# Fitting a minibinder to a bacterial peptidyl-prolyl isomerase

A methionine, flanked on its β-strand by another methionine and a phenylalanine, is the landmark of this site. It belongs to the target, a bacterial peptidyl-prolyl cis-trans isomerase, here paired with an 81-residue minibinder.

Target sequence: MPIDVPVSENTRVFLNFSLALEDGSEVDSNFNGPAVDFVVGDGSLLPGFERRLFGMSAGEEASFEVPPEDAFGQPNVNNVQKIKRAEFEDEIELTEGMMFSFADAAGGELPGVVTAFNDTDVEVDFNHPLAGRTITFKVRIDTVEPAEYH

Starting binder: QPREVSGDPRPVAPIVFLGGKSPEEIDRMVDAMSAERRARILRVASRRYAFGTIYDYRALDGDDPESIRRLKRMLRRIAAR

Backbone model:
Amino acid sequence: MPIDVPVSENTRVFLNFSLALEDGSEVDSNFNGPAVDFVVGDGSLLPGFERRLFGMSAGEEASFEVPPEDAFGQPNVNNVQKIKRAEFEDEIELTEGMMFSFADAAGGELPGVVTAFNDTDVEVDFNHPLAGRTITFKVRIDTVEPAEYH
Amino acid sequence: QPREVSGDPRPVAPIVFLGGKSPEEIDRMVDAMSAERRARILRVASRRYAFGTIYDYRALDGDDPESIRRLKRMLRRIAAR
């Protein structure tokens, strides 16, 4: 008999999953393909999703409603910013939904999405696209095994 | 987890517009990109939204799951090269 270890700290988990919005629209799934794996605590899943798996065993299925505070957070109004049109190259034809890379003050780059613009200003949304959404997280645990070290 | 964008973000480069693109169009777009552009998209877009099985991205409309599938297709195609 294989070892029946529940999902816990320092386990490797093989699973299938789906994410859907409140209206049932599916945004991601691997149920029709091979299970994917990760080690609990390695950062592959956000903590709110990962902790819902704790205690599950191989062969179990579950469905969770994950509210924004446990999923992708609430939108932060400070992440919708107005940037001068002149800072964008003149020849670029802006369209709502265009994604640009932006340099922040710390020297990193992050994506932002153009949500509105006129001749002088461009509104850019830096929030996660699922911020504010409740996610239906369905999972089927395939295998759970101890990670190589404690 | 919401992150607050610090300071005065300044645009660097367009990354992509995926609205209305079919899977085949996305593949052609990726194949036509320079290696530098593909690397920038991976660095910027996938780092922000985590990788593996649990991540997501809205291109035009956060209520449109197809925009999310299009982004994932682009990222997977880039990674496969």
């Amino acid at each position: 008999m294989p070892i029946d270890v529940p999902v816990s700290e320092n386990t490797r988990v093989f699973l299938n999953f789906s994410l859907a919005l409140e209206d049932g629209s599916e945004v991601d799934s691997n149920f029709n393909g091979p299970a994917v794996d990760f080690v609990v605590g390695d950062g592959s899943l956000l903590p709110g999703f990962e902790r819902r798996l704790f205690g599950m065993s191989a062969g179990e299925e579950a469905s969770f409603e994950v509210p924004p505070e446990d999923a992708f957070g609430q939108p932060n109004v400070n992440n919708v910013q107005k940037i001068k049109r002149a800072e964008f190259e003149d020849e670029i034809e802006l369209t709502e939904g265009m994604m640009f890379s932006f340099a922040d003050a710390a020297g990193g780059e992050l994506p932002g999405v153009v949500t509105a613009f006129n001749d002088t200003d461009v509104e850019v949304d830096f929030n996660h696209p699922l911020a504010g959404r409740t996610i239906t997280f369905k999972v089927r645990i395939d295998t759970v095994e101890p990670a190589e070290y404690h | 987890q919401p992150r607050e964008v610090s300071g005065d973000p300044r645009p660097v480069a367009p990354i992509v517009f995926l609205g209305g693109k079919s899977p085949e169009e996305i593949d052609r777009m990726v194949d036509a990109m320079s290696a530098e552009r593909r690397a920038r998209i991976l660095r910027v877009a996938s780092r922000r939204y985590a990788f593996g099985t649990i991540y997501d991205y809205r291109a035009l409309d956060g209520d449109d799951p197809e925009s999310i599938r299009r982004l994932k297709r682009m990222l997977r195609r880039i990674a496969a090269r």

Every structure, like every gain, loss or neutral result, is a computational estimate rather than a measurement. Changes are always made in the binder, and each design is compared with its parent, the best design so far.

## The binder's N-terminal loop, strand and second helix

Problem 1. How do Val5Ile, Val16Ile and Tyr57Arg affect the starting design?

Solution. The design scores below the start and is set aside. It enlarges two branched side chains, in the N-terminal loop and the strand, and adds a charge to the third helix. Neither it nor the start can be placed reliably on the target, so contacts offer no explanation.

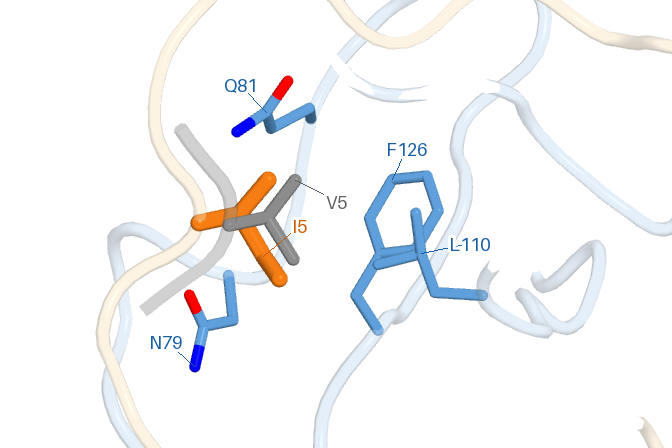
Val5Ile with target Asn79, Gln81, Leu110 and Phe126; in close-ups the old side chain is gray, the new one orange and target residues blue. Each close-up shows one of several predicted models, with close polar atoms joined by dashes; the text counts only contacts that most of the models share.

Problem 2. What follows from Ser6Tyr, Arg40Ala and Arg48Gln?

Solution. They are predicted to be damaging and are dropped. The loop gains an aromatic ring and the second helix loses two positive charges, but the binding geometry remains uncertain.

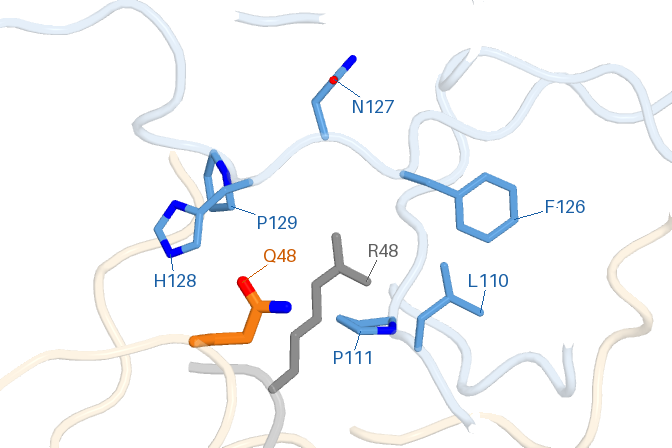
Arg48Gln with target Leu110, Pro111, Phe126 and His128.

Problem 3. How do Val12Lys, Arg48Phe and Thr53Met fare?

Solution. This combination scores below the parent, which stays. It puts a charge on the strand and hydrophobic groups on the second helix and following loop. No dependable model of the complex shows which matters.

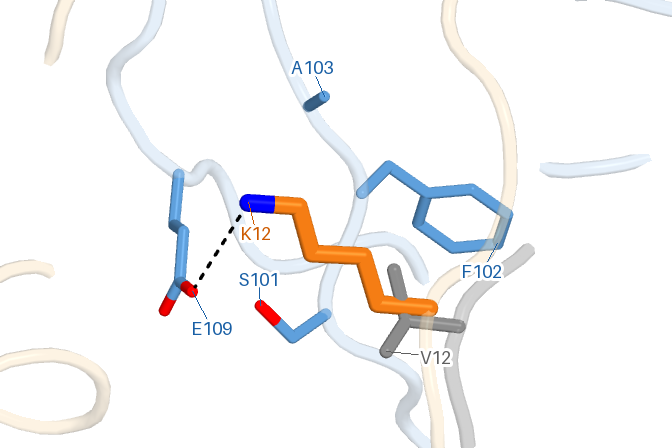
Val12Lys with target Ser101, Phe102, Ala103 and Glu109.

Problem 4. What about Val12Thr, Arg48Leu and Phe51Ser?

Solution. The set is predicted to be damaging, so the start remains the parent. Threonine adds a hydroxyl to the strand, leucine removes a helix charge, and serine replaces a loop ring. Their target partners are unresolved.

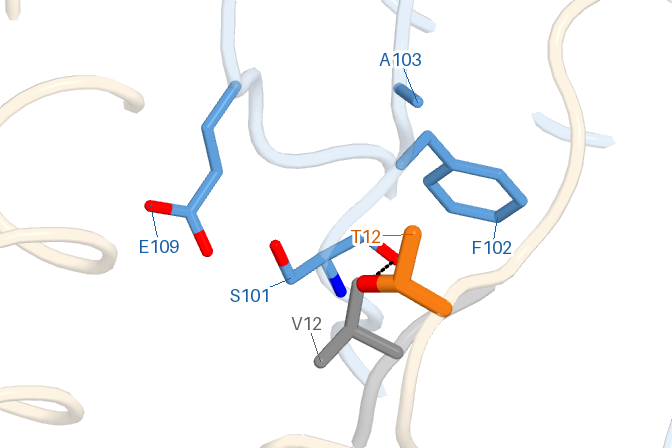
Val12Thr with target Ser101, Phe102, Ala103 and Glu109.

Problem 5. Where do Glu4Phe and Arg10Glu leave the design?

Solution. It scores below the parent and is discarded. A loop acid becomes aromatic and a strand charge reverses, again without a trustworthy placement to interpret.

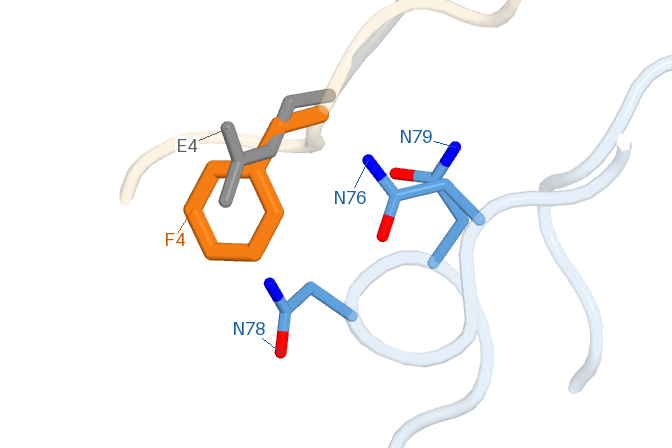
Glu4Phe with target Asn76, Asn78 and Asn79.

Problem 6. What is the effect of Arg3Pro, Ile15Leu and Tyr57Arg?

Solution. They are predicted to be advantageous, and this design becomes the parent. The binder now adopts a defined position. Its Leu15 forms a backbone hydrogen bond with target Met99 and rests against target Met99, Phe100 and Ser101. The backbone of binder Pro3 bonds to target Asn79, while binder Arg57 only grazes target Ser44.

Leucine branches farther from the backbone than isoleucine and may fit better where the strands pair. No change is isolated, however, and Tyr57Arg also appears in the lower-scoring design 1.

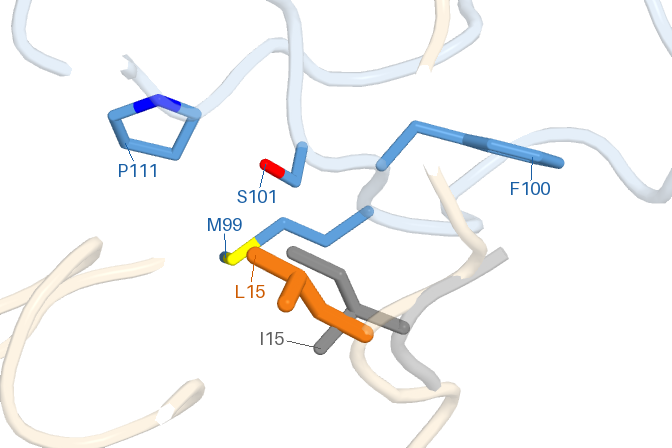
Ile15Leu with target Met99, Phe100, Ser101 and Pro111.

## The loop leading into the binder's third helix

Problem 7. How does the loop respond to Phe51Tyr and Thr53Ser?

Solution. The pair is predicted to be tolerated, scoring about level with the parent, which is retained. Binder Phe51 contacts target Phe72, His128 and Leu130, whereas tyrosine keeps only the first. At position 53, packing against target Phe17 gives way to a backbone bond with target Ser44. The binder also shifts, so losses and gains may cancel.

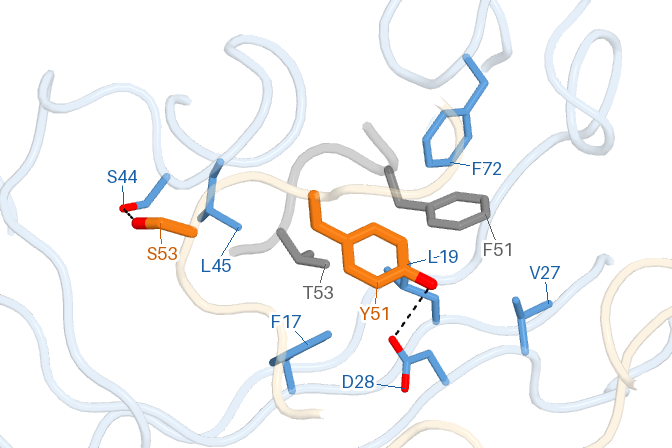
Phe51Tyr and Thr53Ser with target Phe17, Leu19, Ser44 and Phe72.

Problem 8. What comes of Ala50Gly, Tyr55Phe and Asp61Lys?

Solution. The design scores far above the parent and replaces it. Binder Ala50 only brushes target Leu46 and Phe72, but the glycine backbone hydrogen-bonds to target His128. In the third helix, Tyr55 has no lasting partner, whereas phenylalanine settles against target Phe17, Asn30 and Val36. Loop position 61 makes no stable contact either way. Elsewhere, binder Leu18 gains a backbone bond with target Gly97, while binder Pro3 loses its bond.

Glycine plausibly lets the loop turn more freely, and removing tyrosine's hydroxyl may ease burial on a largely nonpolar patch. Their contributions cannot be separated.

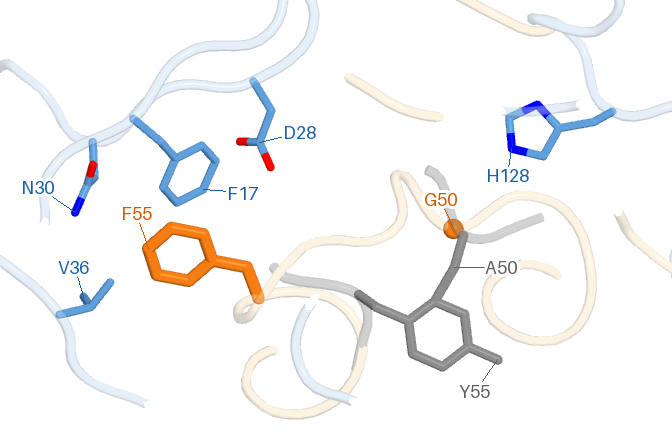
Tyr55Phe and Ala50Gly with target Phe17, Asn30, Val36 and His128, the old binder overlaid on the new pose.

## The paired strands and neighboring contacts

Problem 9. How do Leu15Arg, Gly52Phe and Arg57Asp compare with the parent?

Solution. They are predicted to be severely damaging and are not kept. Binder Arg15 forms a salt bridge with target Glu89 but lacks leucine's backbone bond with target Met99, and the pairing with target Ser101 moves from binder Ala13 to Pro14. Binder Phe52 reaches target His128 and Pro129 while losing glycine's backbone bond with target Leu46. Binder Asp57 loses arginine's faint contacts. A new salt bridge apparently cannot compensate for disturbed backbone pairing.

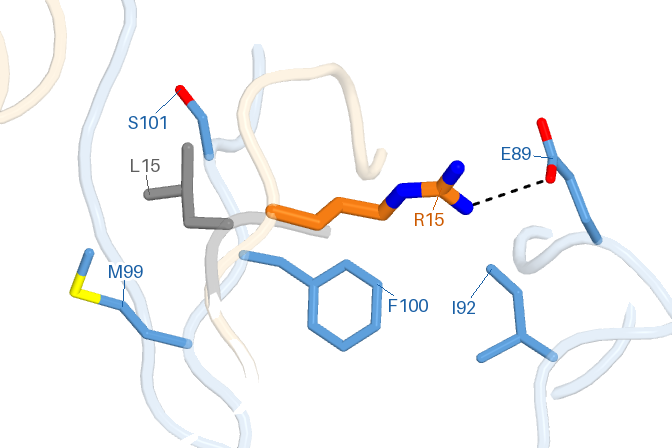
Leu15Arg with target Glu89, Ile92, Met99 and Phe100.

Problem 10. What do the strand changes Pro11Tyr and Leu15Asn do?

Solution. The design scores far below the parent and is rejected. It no longer has a reliable position on the target. In the parent, Pro11 nestles against target Glu87, Phe88 and Phe102, and Leu15 covers target Met99 through Ser101. A bulky ring may crowd the first site, or a polar amide may suit the second poorly.

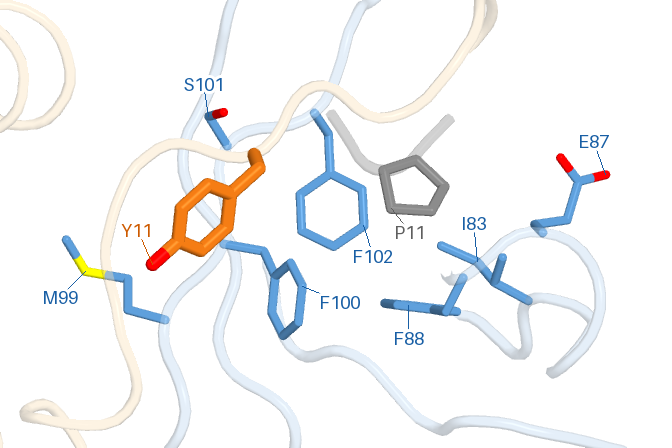
Pro11Tyr overlaid on the parent's pose, with target Ile83, Glu87, Phe88 and Phe102.

Problem 11. What happens with Pro14Leu and Thr53Ser?

Solution. These changes are predicted to be damaging, leaving the parent in place. Leucine on the strand adds target Met98 to proline's contact with target Phe100. Serine, however, loses threonine's packing against target Phe17 and Leu19 and its hydrogen bond to target Asp28. Neighboring binder Gly52 also loses its backbone bond. Threonine's methyl may help seat this loop, although serine is tolerated in design 7, with a different parent and companion change.

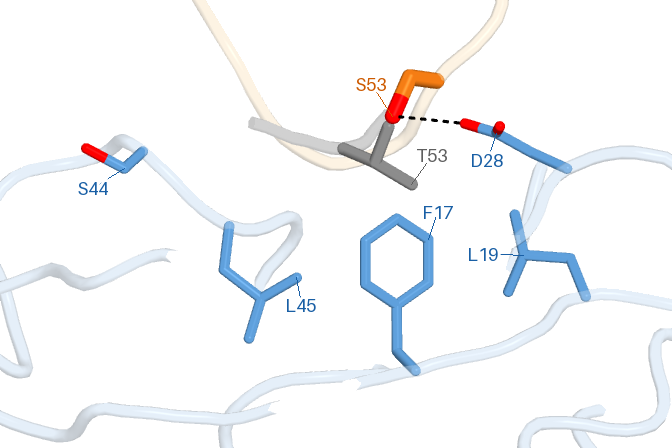
Thr53Ser with target Phe17, Leu19 and Asp28.

Problem 12. What is the result of Val12Leu and Arg47His?

Solution. The design scores level with the parent, or nearly so, and is not adopted. Leucine preserves valine's backbone bond with target Ser101 and its packing, and also reaches target Glu109. In the second helix, histidine gives up arginine's salt bridge with target Asp104 and its bond to the target Glu109 backbone. Those polar links may be dispensable, or offset by new packing.

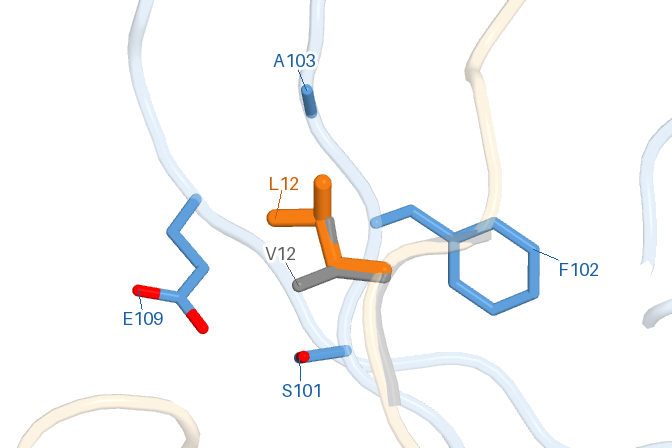
Val12Leu with target Ser101, Phe102, Ala103 and Glu109.

## The binder's helices and the edges of the site

Problem 13. How are Glu4Asn, Val44Ile and Ile54Met received?

Solution. Together they are predicted to be tolerated, with no clear gain, so the parent stands. Binder Asn4 keeps a hydrogen bond to target Asn76 but loses target Asn78. Binder Ile44 meets the same residues as valine. Binder Met54 retains the backbone bond with target Ser44 and the packing against target Val36, Phe38 and Leu45, and extends to target Phe17. Both helical positions seem to accept a similar hydrophobic residue.

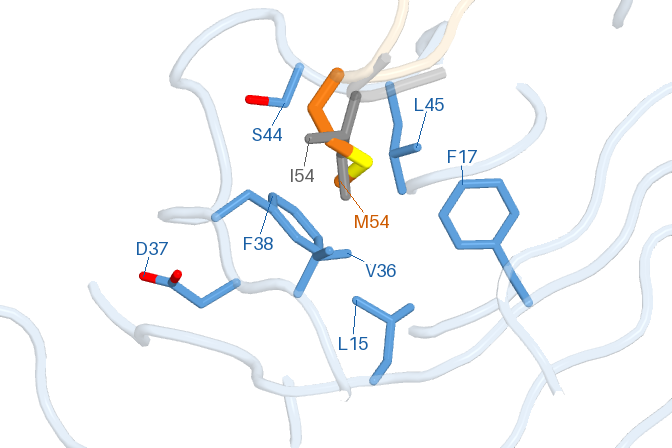
Ile54Met with target Phe17, Val36, Phe38, Ser44 and Leu45.

Problem 14. Where do Phe17Asp and Ile78Val place the design?

Solution. It scores above the parent and takes over that role. At the strand's end, binder Phe17 lies against target Thr95 and Met98, whereas aspartate hydrogen-bonds to that threonine. In the fourth helix, Val78 keeps isoleucine's contact with target Pro129 but leaves target Met99, which binder Leu75 now touches. Binder Ala45 also gains contact with target Pro111. The new polar bond, the repacking or both could account for the improvement.

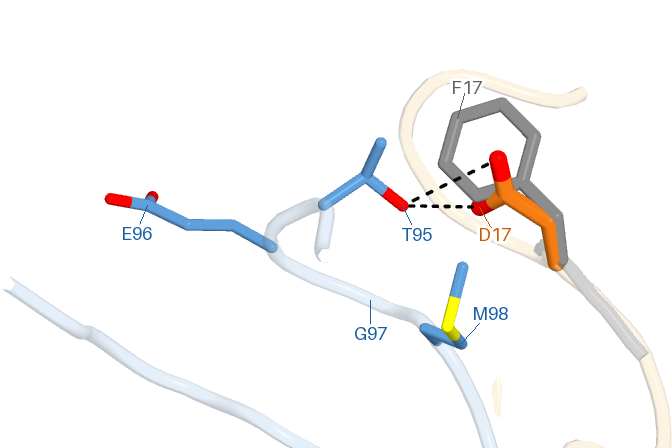
Phe17Asp with target Thr95, Glu96, Gly97 and Met98.

Problem 15. What do Gly50Asn, Phe51Trp and Arg77Gly bring?

Solution. They are predicted to be highly damaging and are abandoned. Asparagine loses glycine's backbone bond to target His128. The larger ring at position 51 moves from target Val27, Asp28 and Leu130 to target His128 and Pro129. Removing binder Arg77 sacrifices a bond to the target Glu26 backbone and most of its packing against target Leu21, Pro129 and Leu130. Glycine may also destabilize the fourth helix, so any of the three could contribute.

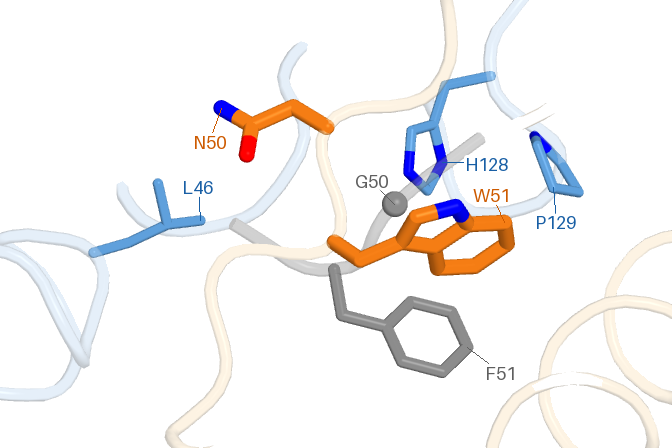
Phe51Trp and Gly50Asn with target Leu46, His128 and Pro129, the old binder overlaid on the new pose.

Problem 16. How do Gln1Gly, Gly19Asn and Arg48Asn perform?

Solution. The design scores below the parent, which is kept. Position 1 has no persistent partner either way, and binder loop residue Asn19 makes firmer contact with target Glu96. Binder Asn48 still touches target Leu110 and Pro111 but lacks arginine's bond to the target Phe126 backbone. Arginine's reach may matter, since glutamine, phenylalanine and leucine here also occur in lower-scoring designs, though always alongside other changes.

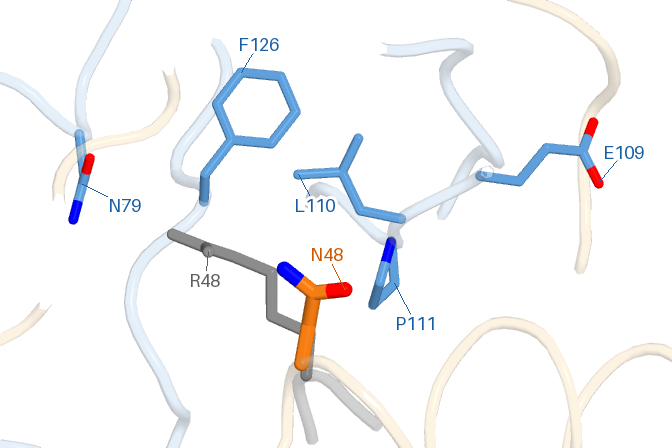
Arg48Asn with target Leu110, Pro111 and Phe126.

## The hydrophobic patch around target Phe17

Problem 17. What follows from Val16Gln, Thr53Phe and Arg57Thr?

Solution. This set is predicted to be damaging and is not carried forward. Binder Gln16 keeps the backbone bond with target Met99 but loses valine's packing there. Binder Phe53 loses threonine's contacts with target Phe17 and Leu19, perhaps because the ring is too large. Binder Thr57 lacks arginine's bond to the target Asp42 backbone and its contact with target Gly43. The loss may be shared among these sites.

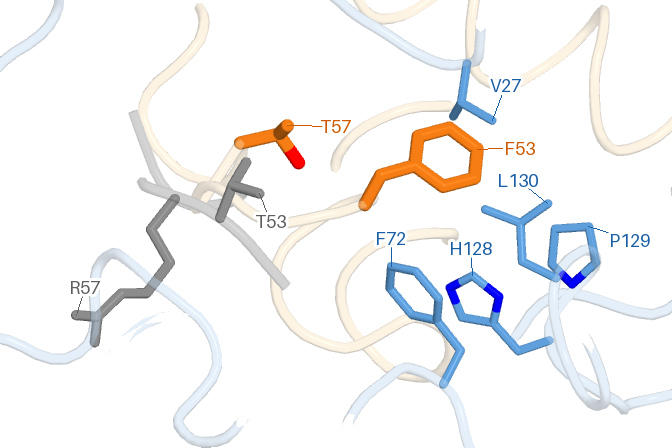
Thr53Phe and Arg57Thr with target Val27, Phe72, His128 and Leu130, the old binder overlaid on the new pose.

Problem 18. What is the effect of Tyr49Glu and Phe55Leu?

Solution. The pair scores below the parent and is dropped. Binder Tyr49, on the second helix, lies against target Met99, Pro111, His128 and Pro129, while glutamate merely skims target Leu46 and His128. A carboxylate probably suits that largely nonpolar surface poorly. Binder Leu55 keeps target Phe17 and Val36 but trades target Asn30 for Ser44 and Leu45, so its role is less clear.

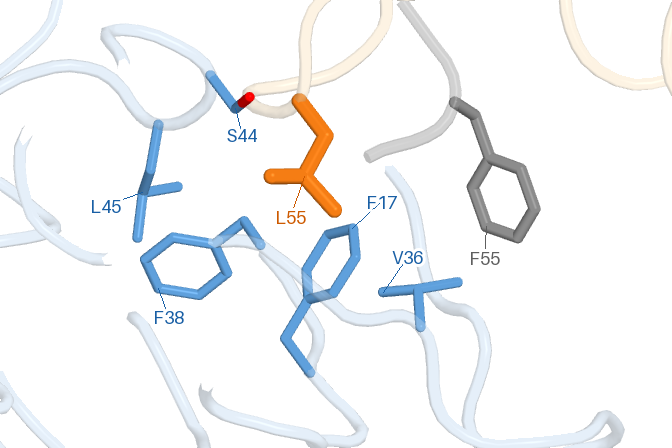
Phe55Leu with target Phe17, Val36, Ser44 and Leu45, the old binder overlaid on the new pose.

## The whole interface

Design 14 is the best overall, scoring far above the start with a confidently predicted interface. It carries Arg3Pro, Ile15Leu, Phe17Asp, Ala50Gly, Tyr55Phe, Tyr57Arg, Asp61Lys and Ile78Val.

Final binder: QPPEVSGDPRPVAPLVDLGGKSPEEIDRMVDAMSAERRARILRVASRRYGFGTIFDRRALKGDDPESIRRLKRMLRRVAAR

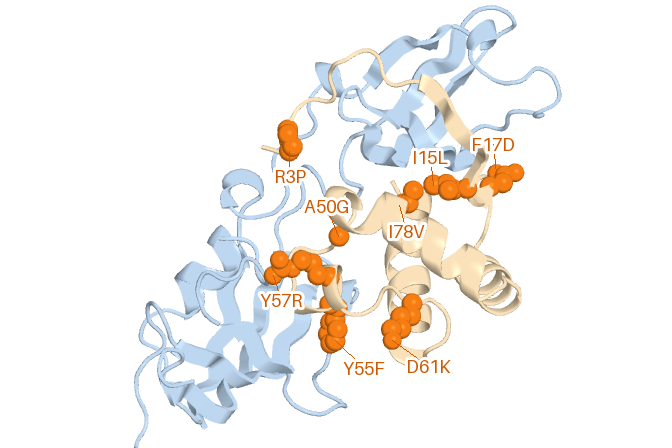
The final complex, with the target pale blue, the binder pale orange and side chains that differ from the start as orange spheres.

The predictions favor a binder whose backbone pairs with target Gly97, Met99, Ser101 and Ala103. That stretch of binder does best with nonpolar side chains: Pro11, valine or leucine at 12, Leu15 and Val16. Aspartate suits its end at 17.

They also favor a compact binder loop, with glycines at 50 and 52 bonding to target His128 and Leu46, phenylalanine at 51 and a small threonine at 53. Just beyond it, isoleucine or methionine at 54 and phenylalanine at 55 cover the patch around target Phe17, Val36 and Phe38. Binder Tyr49 supplies an aromatic ring against target Met99 and Pro111, and long arginines at 48, 57 and 77 reach the target backbone.

Because changes come in groups, each preference is an inference. On that basis, the predictions disfavor polar or charged replacements at binder positions 15 and 16, an acid at 49, added bulk at 11 or in the 50–53 loop, shortening those arginines, and new side-chain contacts that come at the expense of backbone pairing.